User: The target is a pyridoxamine 5'-phosphate oxidase N-terminal domain-containing protein from Mycobacterium.

Target sequence: MGEFDPKLRFAQSPVARLATSTPDGTPHLVPVVFALGARRPAEATGADVIYTAVDAKRKTTQRLRRLANLEHNPRASVLVDSYADDWTQLWWVRADGVAAIHRDGEVMRAAYRLLRAKYTQYQSVPLNGPVIAIAVQRWASRHA

Starting minibinder: GKKTKRKSKLMMVPVKPNPTKKEIEKLKKESVAEVKKGLKKAGAKLVSISPRVLGKKNKILYISVDYEIEVN

Structure prediction before any mutation:
């Protein structure tokens, strides 16, 4: 019987919900695949980082809105949850943080390594677009 | 007595599908070393530190580095 470890539950979850805001404050919420890691080893002063990649070849409204929202307001939240009919098994974990967009460089390459390790799908699906890196400022969670 | 605070840092380490016990021990030591570097740069006064393997899922080994620092 393991104790509830919110960061582990978050890190191992296959899908999260990314919340951003439009310039006028309208919420925007989309599912994302993601990886949890650290920005750099020398910056292990408590900053967990959530990485999610944007498909560079797809020109969709969702792609453009997500990046535009974060360029205007970098505050973001990322939620993972688990539902079961036995409500004693319910839990959720939320990360609140500040996003930066990386279109090249070592942060992007480190994120790609984690994403490829977490998702076997990236062995065949190209991973070549910008990376949203969210430096977590606060964790919140709930469980029974 | 001095006041201390217990904290953990979750390390997500990409690995081969079947890492050996020796490889896992090396990764645990490296994870501790990385957290120590970060704490030193932050000026934190380290009291204790130890790694725990929480498990492996997909190609990621999950290591908790548990540590204790002095606080004001």
């Amino acid at each position: 019987m393991g104790e509830f470890d919110p960061k582990l539950r978050f890190a191992q979850s296959p899908v999260a919900r990314l919340a951003t805001s439009t310039p006028d404050g309208t919420p925007h919420l989309v599912p994302v695949v993601f990886a949890l890691g650290a920005r750099r080893p020398a910056e292990a002063t408590g900053a967990d980082v959530i990485y999610t990649a944007v498909d560079a070849k797809r020109k969709t409204t969702q792609r453009l809105r997500r990046l535009a929202n974060l360029e205007h307001n970098p505050r973001a939240s990322v939620l993972v949850d688990s539902y079961a009919d036995d409500w004693t098994q319910l839990w959720w974990v939320r990360a609140d943080g500040v996003a930066a967009i990386h279109r090249d460089g070592e942060v992007m390459r480190a994120a790609y390594r984690l994403l490829r390790a977490k998702y076997t799908q990236y062995q065949s699906v190209p991973l070549n677009g910008p990376v949203i890196a969210i430096a977590v400022q606060r964790w919140a969670s709930r469980h029974a | 007595g001095k006041k201390t605070k217990r904290k953990s840092k979750l390390m997500m380490v990409p690995v081969k599908p079947n890492p050996t016990k020796k490889e896992i021990e090396k990764l645990k030591k490296e994870s501790v070393a990385e957290v120590k570097k970060g704490l030193k740069k932050a000026g934190a006064k380290l009291v204790s530190i130890s790694p725990r393997v929480l498990g492996k899922k997909n190609k990621i080994l999950y290591i908790s580095v548990d540590y204790e620092i002095e606080v004001n």

All structures and binding outcomes here are computed predictions, not measurements.

The first round is G38A, in the binder's first helix, where the glycine only grazes target A42, A44 and T45. How would you tag the variant: better, worse or tie?

Expert: A predicted tie, so the starting design remains the running best. The new methyl group rests against target A44, but that small contact seems to add little.

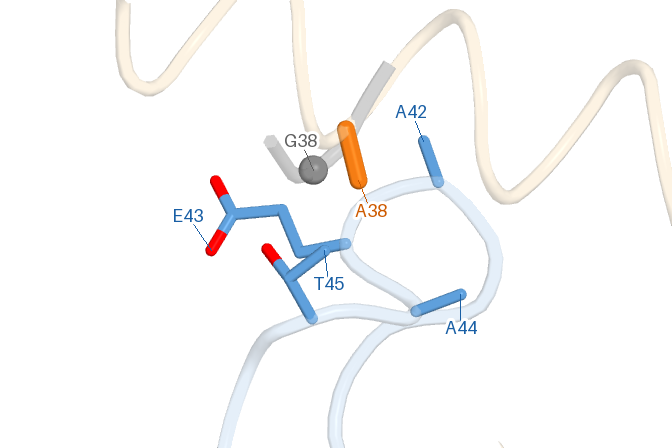
G38A, with the old residue in gray, the new one in orange and target A42, E43, A44 and T45 in blue. Throughout, dashed lines are the polar contacts of just the one model drawn; the text follows the consensus of the predictions, so the two can differ.

User: Binder loop residue K57 lies against target Q12 and hydrogen-bonds to its backbone. Is K57I good or bad for binding?

Expert: Bad, by the prediction. The variant cannot be placed on the target with confidence. Isoleucine's side chain cannot donate a hydrogen bond, so the loop probably loses a tether to Q12.

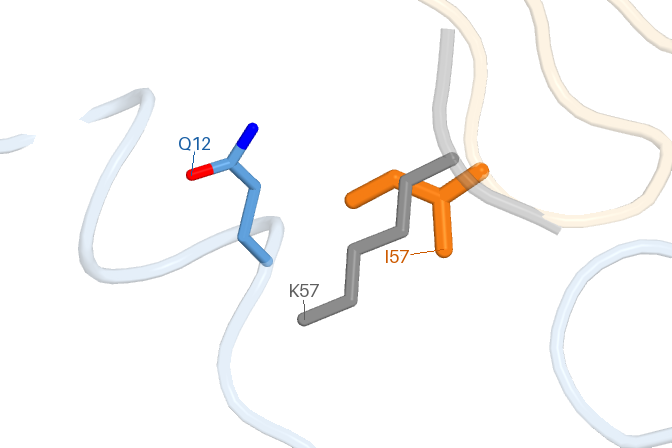
K57I beside target Q12.

User: Y62, on the binder's third strand, touches target L8, A11 and Q12. What is your best estimate: does Y62Q strengthen, weaken or preserve binding?

Expert: It weakens binding greatly, by this estimate. No reliable binding arrangement emerges. Glutamine likely cannot replace the broad surface that tyrosine lays against this target helix.

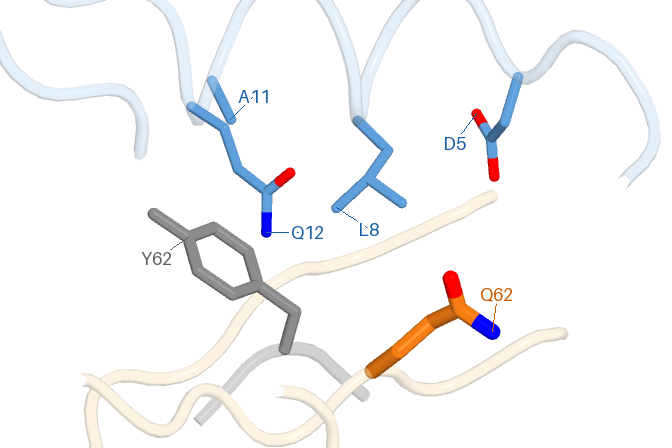
Y62Q laid onto the earlier design's pose, with target D5, L8, A11 and Q12.

User: L54V changes a residue on the binder's second strand that contacts target L8. Better, worse or tie?

Expert: Better in the prediction, and L54V joins the running best. Valine still contacts L8, so the contacts don't explain the gain. Its branched shape generally suits a beta strand, which may help.

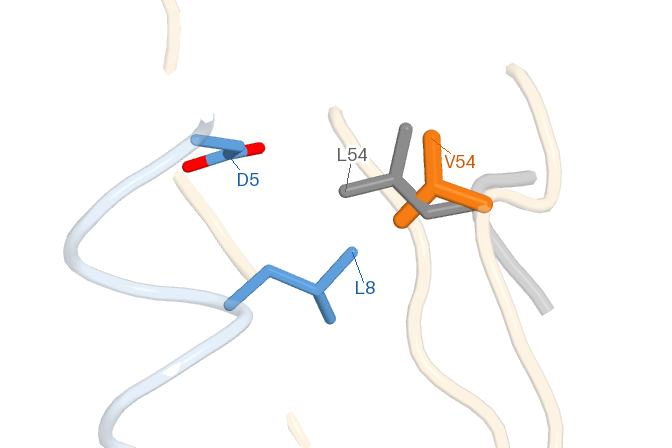
L54V near target D5 and L8.

User: G38Y puts a large ring where the binder's glycine skims target A42, A44 and T45. Good or bad for binding?

Expert: Neither good nor bad, as modelled, and G38 stays. Tyrosine meets target T45 and G46 and hydrogen-bonds to the T45 backbone. With alanine also tying, extra contact from this position appears to matter little.

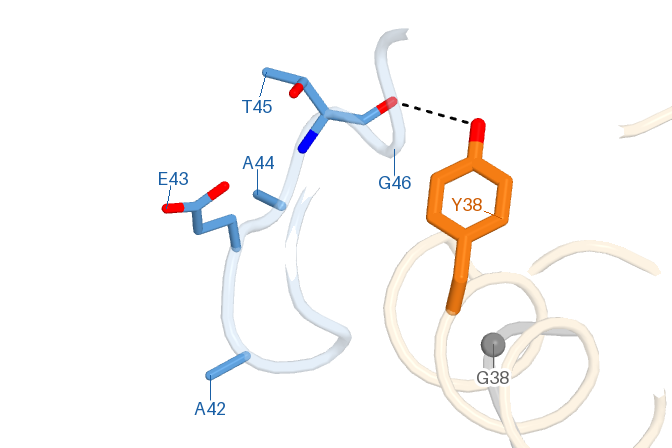
G38Y with target residues A42 through G46.

User: E34, in the binder's first helix, leans on target P41. Would you estimate that E34N strengthens, weakens or preserves binding?

Expert: Strengthens, by this estimate, so the running best now carries L54V and E34N. Asparagine hydrogen-bonds to the backbone of target P41 and touches A42. Binder M11 also reaches target A44, and binder K41 forms a salt bridge with target E43. The amide offers a hydrogen-bond donor that glutamate lacks, and removing a negative charge near E43 may help too.

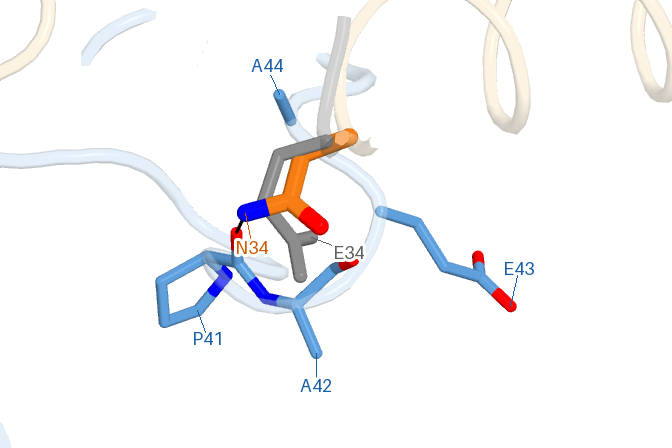
E34N with target P41, A42, E43 and A44.

User: K9, on the binder's first strand, touches target A44, hydrogen-bonds to the G46 backbone and forms a salt bridge with D48. Which tag fits K9N: better, worse or tie?

Expert: Worse, as predicted. Asparagine only brushes target A38, G46, A47 and D48, and the binder shifts. The backbone of binder L10 gains a bond to target D48, but binder M11 and N34 lose contacts with the target loop. Lysine's reach and positive charge probably help secure that loop.

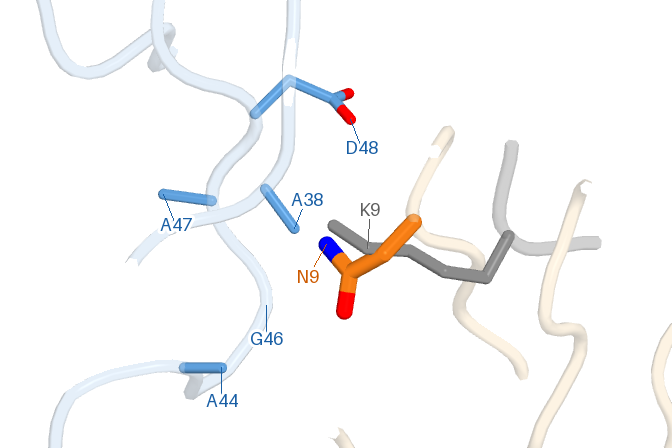
K9N with target A38, A44, G46, A47 and D48.

User: I60, on the binder's third strand, sits against target A117 and K118. Is I60L good or bad for binding?

Expert: Bad, in the model. Leucine touches the same two residues, but nearby contacts rearrange: binder N58 trades target K118 for T120, binder K57 stops resting on target Q12, and binder L10 gains target L8. Isoleucine's branching near the backbone may hold the strand and its adjoining loop in a better shape.

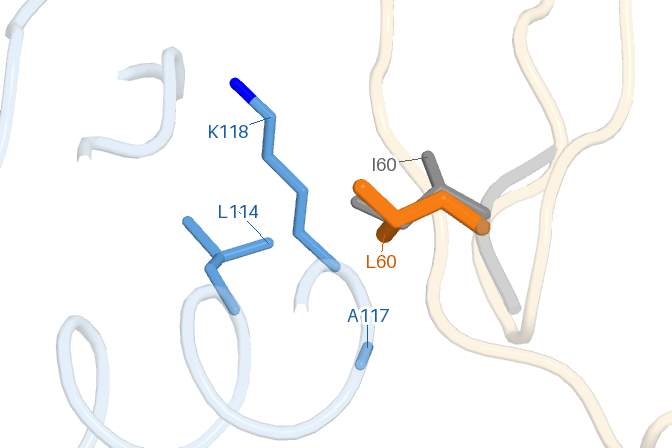
I60L with target L114, A117 and K118.

User: Y62G removes the binder side chain that covers target L8, A11 and Q12. Do you expect it to strengthen, weaken or preserve binding?

Expert: It is expected to weaken binding sharply. The prediction finds no dependable placement for the binder. As with glutamine, loss of the tyrosine's contacts is the likely cause, and glycine may also loosen the strand.

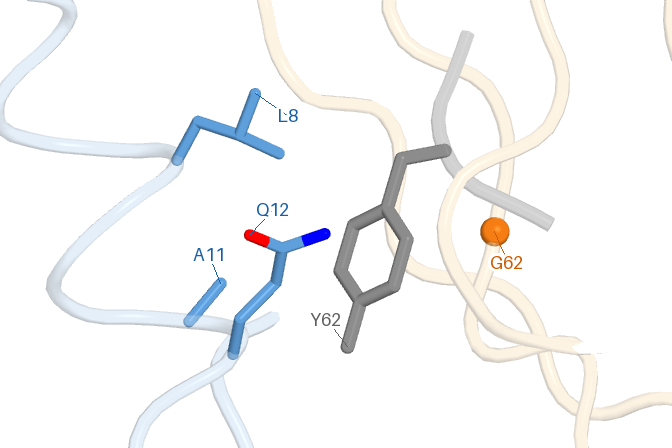
Y62G with target L8, A11 and Q12.

User: L10, on the binder's first strand, contacts target K7. Tag the L10F variant: better, worse or tie.

Expert: Worse, by a large predicted margin. Phenylalanine touches more of the target, reaching K7, L8, A11 and L36. However, binder K9 loses its salt bridge to target D48, binder N34 leaves target A42, and the contacts of binder M12 change. The ring may make room for itself at its neighbours' expense.

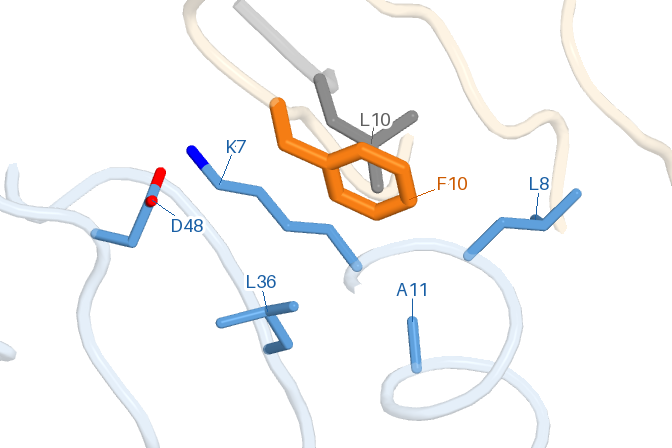
L10F with target K7, L8, A11, L36 and D48.

User: I60W enlarges the binder residue resting on target A117 and K118. Good or bad for binding?

Expert: Very bad, by the prediction. No convincing complex forms. Tryptophan is probably too bulky against this target helix, and since leucine also falls short, shape seems to matter as well as size.

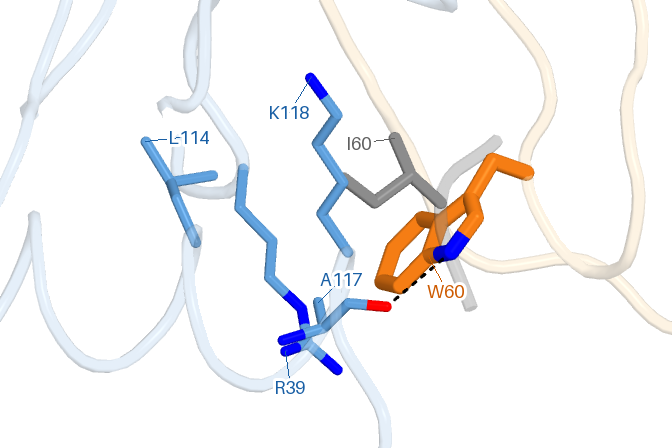
I60W with target R39, L114, A117 and K118.

User: Binder loop residue K59 touches target A117, and their backbones share a hydrogen bond. By your estimate, does K59R strengthen, weaken or preserve binding?

Expert: Preserves it, by this estimate, and the running best is unchanged. Arginine keeps both interactions with A117, with small contact changes elsewhere. One long, positive side chain apparently stands in for the other.

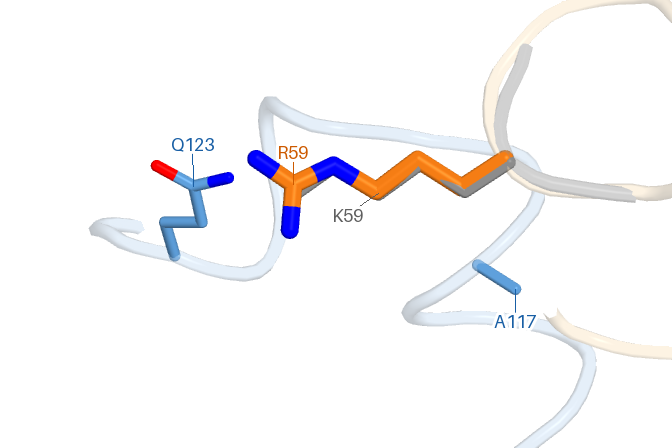
K59R near target A117 and Q123.

User: K37, in the binder's first helix, has only a glancing contact with target A42. Is K37Q better, worse or a tie?

Expert: Worse, as computed. Glutamine settles against A42, but binder N34 loses its own contact there, and the salt bridge from binder K41 to target E43 disappears. The new contact seems to be worth less than those lost.

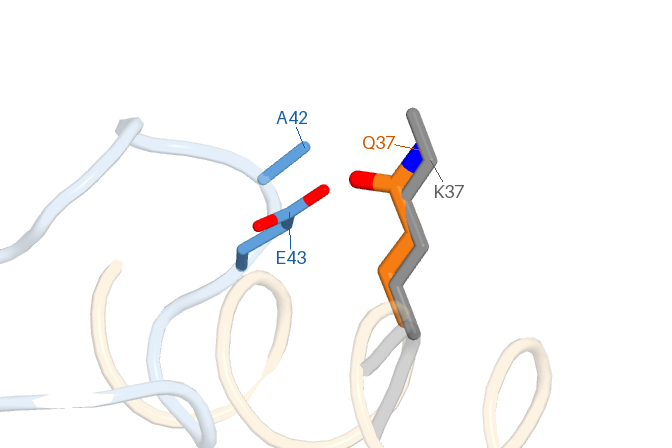
K37Q with target A42 and E43.

User: K59M removes the charge from the binder residue that touches target A117 and bonds to it backbone to backbone. Good or bad for binding?

Expert: Good, according to the prediction, and K59M joins L54V and E34N in the running best. Methionine itself makes no consistent contact with the target, and the binder shifts. Binder S8 now hydrogen-bonds to target K7 through both backbone and side chain. Binder K9 gains a bond to the backbone of target E43 but gives up its salt bridge with D48, while binder M12 leaves target L36 and binder N34 leaves target A42. The benefit looks indirect: releasing A117 may let the first strand seat better.

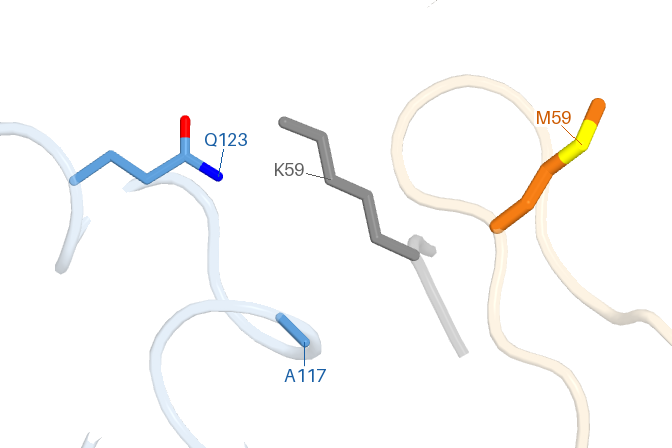
K59M with target A117 and Q123.

User: Y67, on the binder's third strand, lies on target T45 and hydrogen-bonds to the G46 backbone. Would Y67S strengthen, weaken or preserve binding?

Expert: Weaken it, by this estimate. Serine hardly reaches T45. Binder K9 loses its bond to that residue's backbone, and binder M11 loses target R39 and E43. Serine has a hydroxyl, but is probably too short to deliver it to this loop.

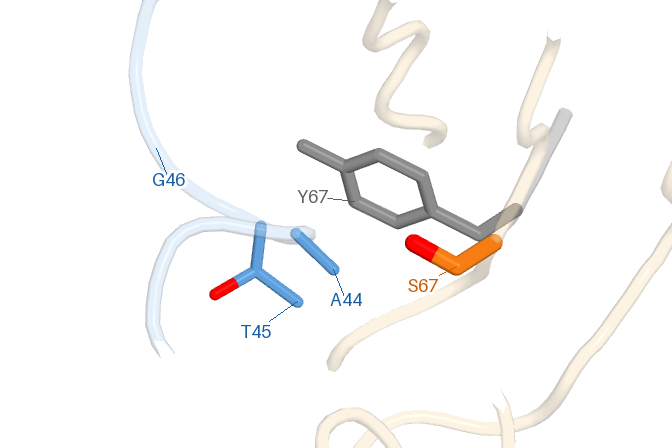
Y67S with target A44, T45 and G46.

User: M12, on the binder's first strand, nestles among target A35, G37 and L114, and its backbone pairs with that of A38. How would you tag M12Y: better, worse or tie?

Expert: Far worse in the prediction. The binder's position on the target becomes uncertain. Flexible methionine likely fits a space that a rigid ring cannot enter without disturbing the backbone pairing.

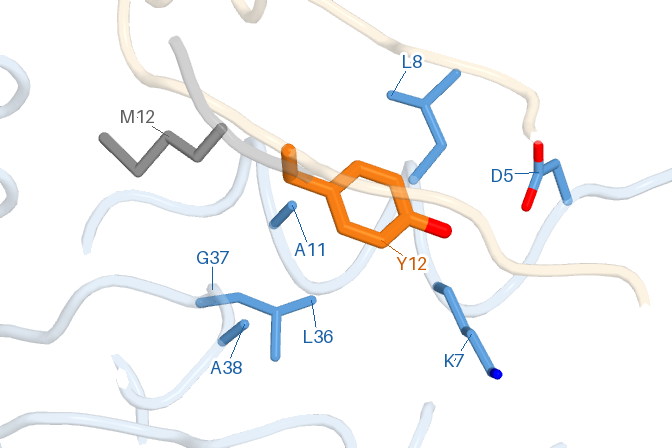
M12Y with target residues including K7, L8, A11, L36, G37 and A38.

User: Y67F keeps the binder ring that meets target T45 but removes the hydroxyl that bonds to the G46 backbone. Good or bad for binding?

Expert: Very bad, as modelled. Phenylalanine has no lasting target contact, and the binder shifts. Binder K9 regains its salt bridge with target D48 but loses its bond to E43, and binder S8 lets go of target K7. Taken with the serine result, this suggests that the position needs a hydroxyl held out at tyrosine's full length.

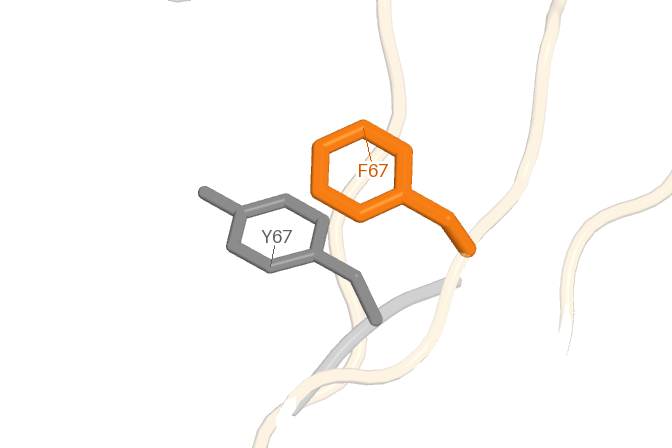
Y67F, with the old binder laid onto the new pose.

User: In the running best, binder Y62 contacts target L8 and A11 and hydrogen-bonds to the A11 backbone. What is your estimate for Y62F: does it strengthen, weaken or preserve binding?

Expert: It weakens binding greatly, by this estimate. The ring still touches L8 and A11, and binder M12 gains target A117 and K118, but phenylalanine cannot make the hydrogen bond. Glutamine and glycine also fare very poorly here, so ring and hydroxyl probably work together.

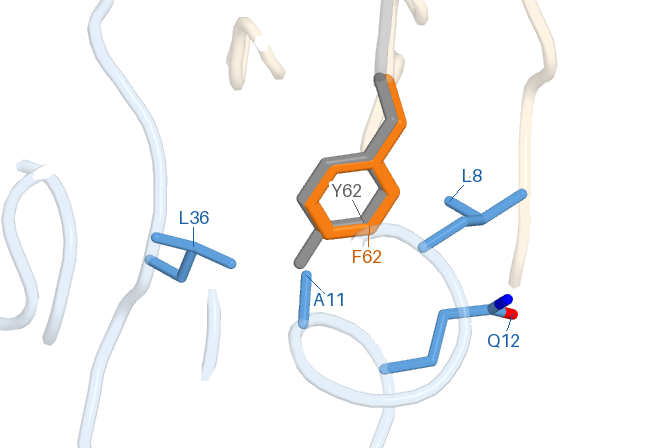
Y62F with target L8, A11, Q12 and L36.

User: S8, on the binder's first strand, hydrogen-bonds to target K7 through its backbone and side chain. Is S8D better, worse or a tie?

Expert: Much worse, by the prediction. Although aspartate could in principle pair with lysine, it holds no stable contact with the target. The binder shifts, and its K9 regains the salt bridge with target D48 while losing bonds to the backbones of E43, T45 and A47. A small, neutral hydroxyl probably fits this arrangement better than a carboxylate does.

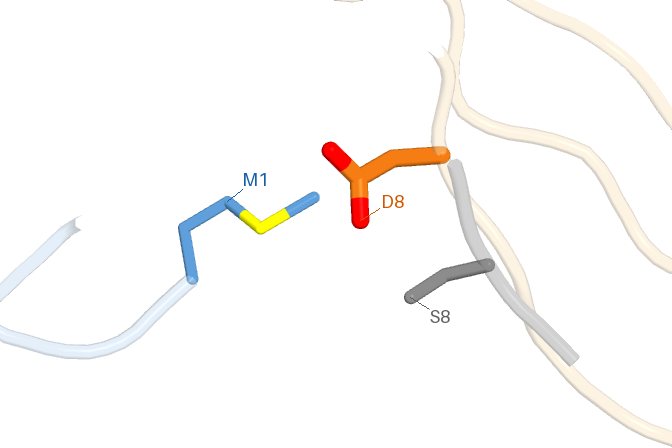
S8D, with the old binder laid onto the new pose and target M1 drawn.

User: Which design is best overall, and what does this target want from a binder?

Expert: The best design carries the mutations E34N, L54V and K59M. It is predicted to be far better than the start, and its interface is modelled with confidence.

Its sequence: GKKTKRKSKLMMVPVKPNPTKKEIEKLKKESVANVKKGLKKAGAKLVSISPRVVGKKNMILYISVDYEIEVN

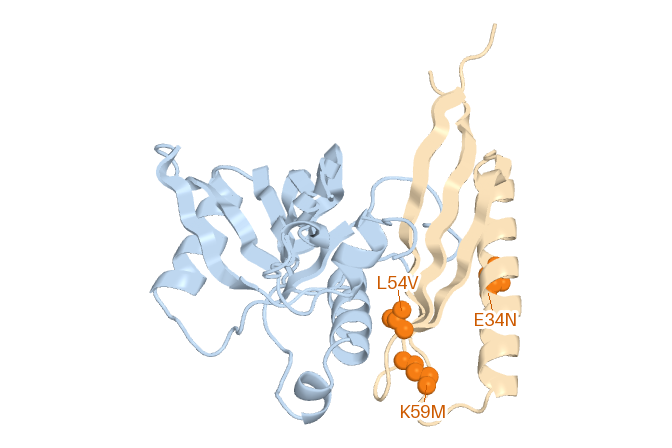
The whole final complex, with the target in pale blue, the binder in pale orange and the side chains that differ from the start as orange spheres.

The predictions favor a binder whose first strand lies along the target loop from A35 to D48, with the backbones of binder L10 and M12 bonded to target A38. On that strand they prefer a small hydroxyl at S8 for target K7, a long lysine at K9 to reach the loop's backbone, and nonaromatic hydrophobic side chains at L10 and M12.

On the binder's third strand, they favor tyrosines at Y62 and Y67, which pack against the target and bond to its backbone at A11 and G46 respectively. Beta-branched side chains suit binder I60 and V54, which end up against target K118 and Q12. Neutral residues are preferred at binder N34, beside target P41, and at binder M59, whose benefit seems indirect. Binder G38 tolerates both small and large replacements, without gain.

The predictions argue against aromatic bulk at binder positions 10, 12 and 60, a negative charge at 8, and trimming either tyrosine, even by its hydroxyl alone. They also prefer lysine to the replacements tried at 9, 37 and 57. An added contact or salt bridge is no guarantee of stronger predicted binding, particularly when it comes at the cost of hydrogen bonds to the target's backbone.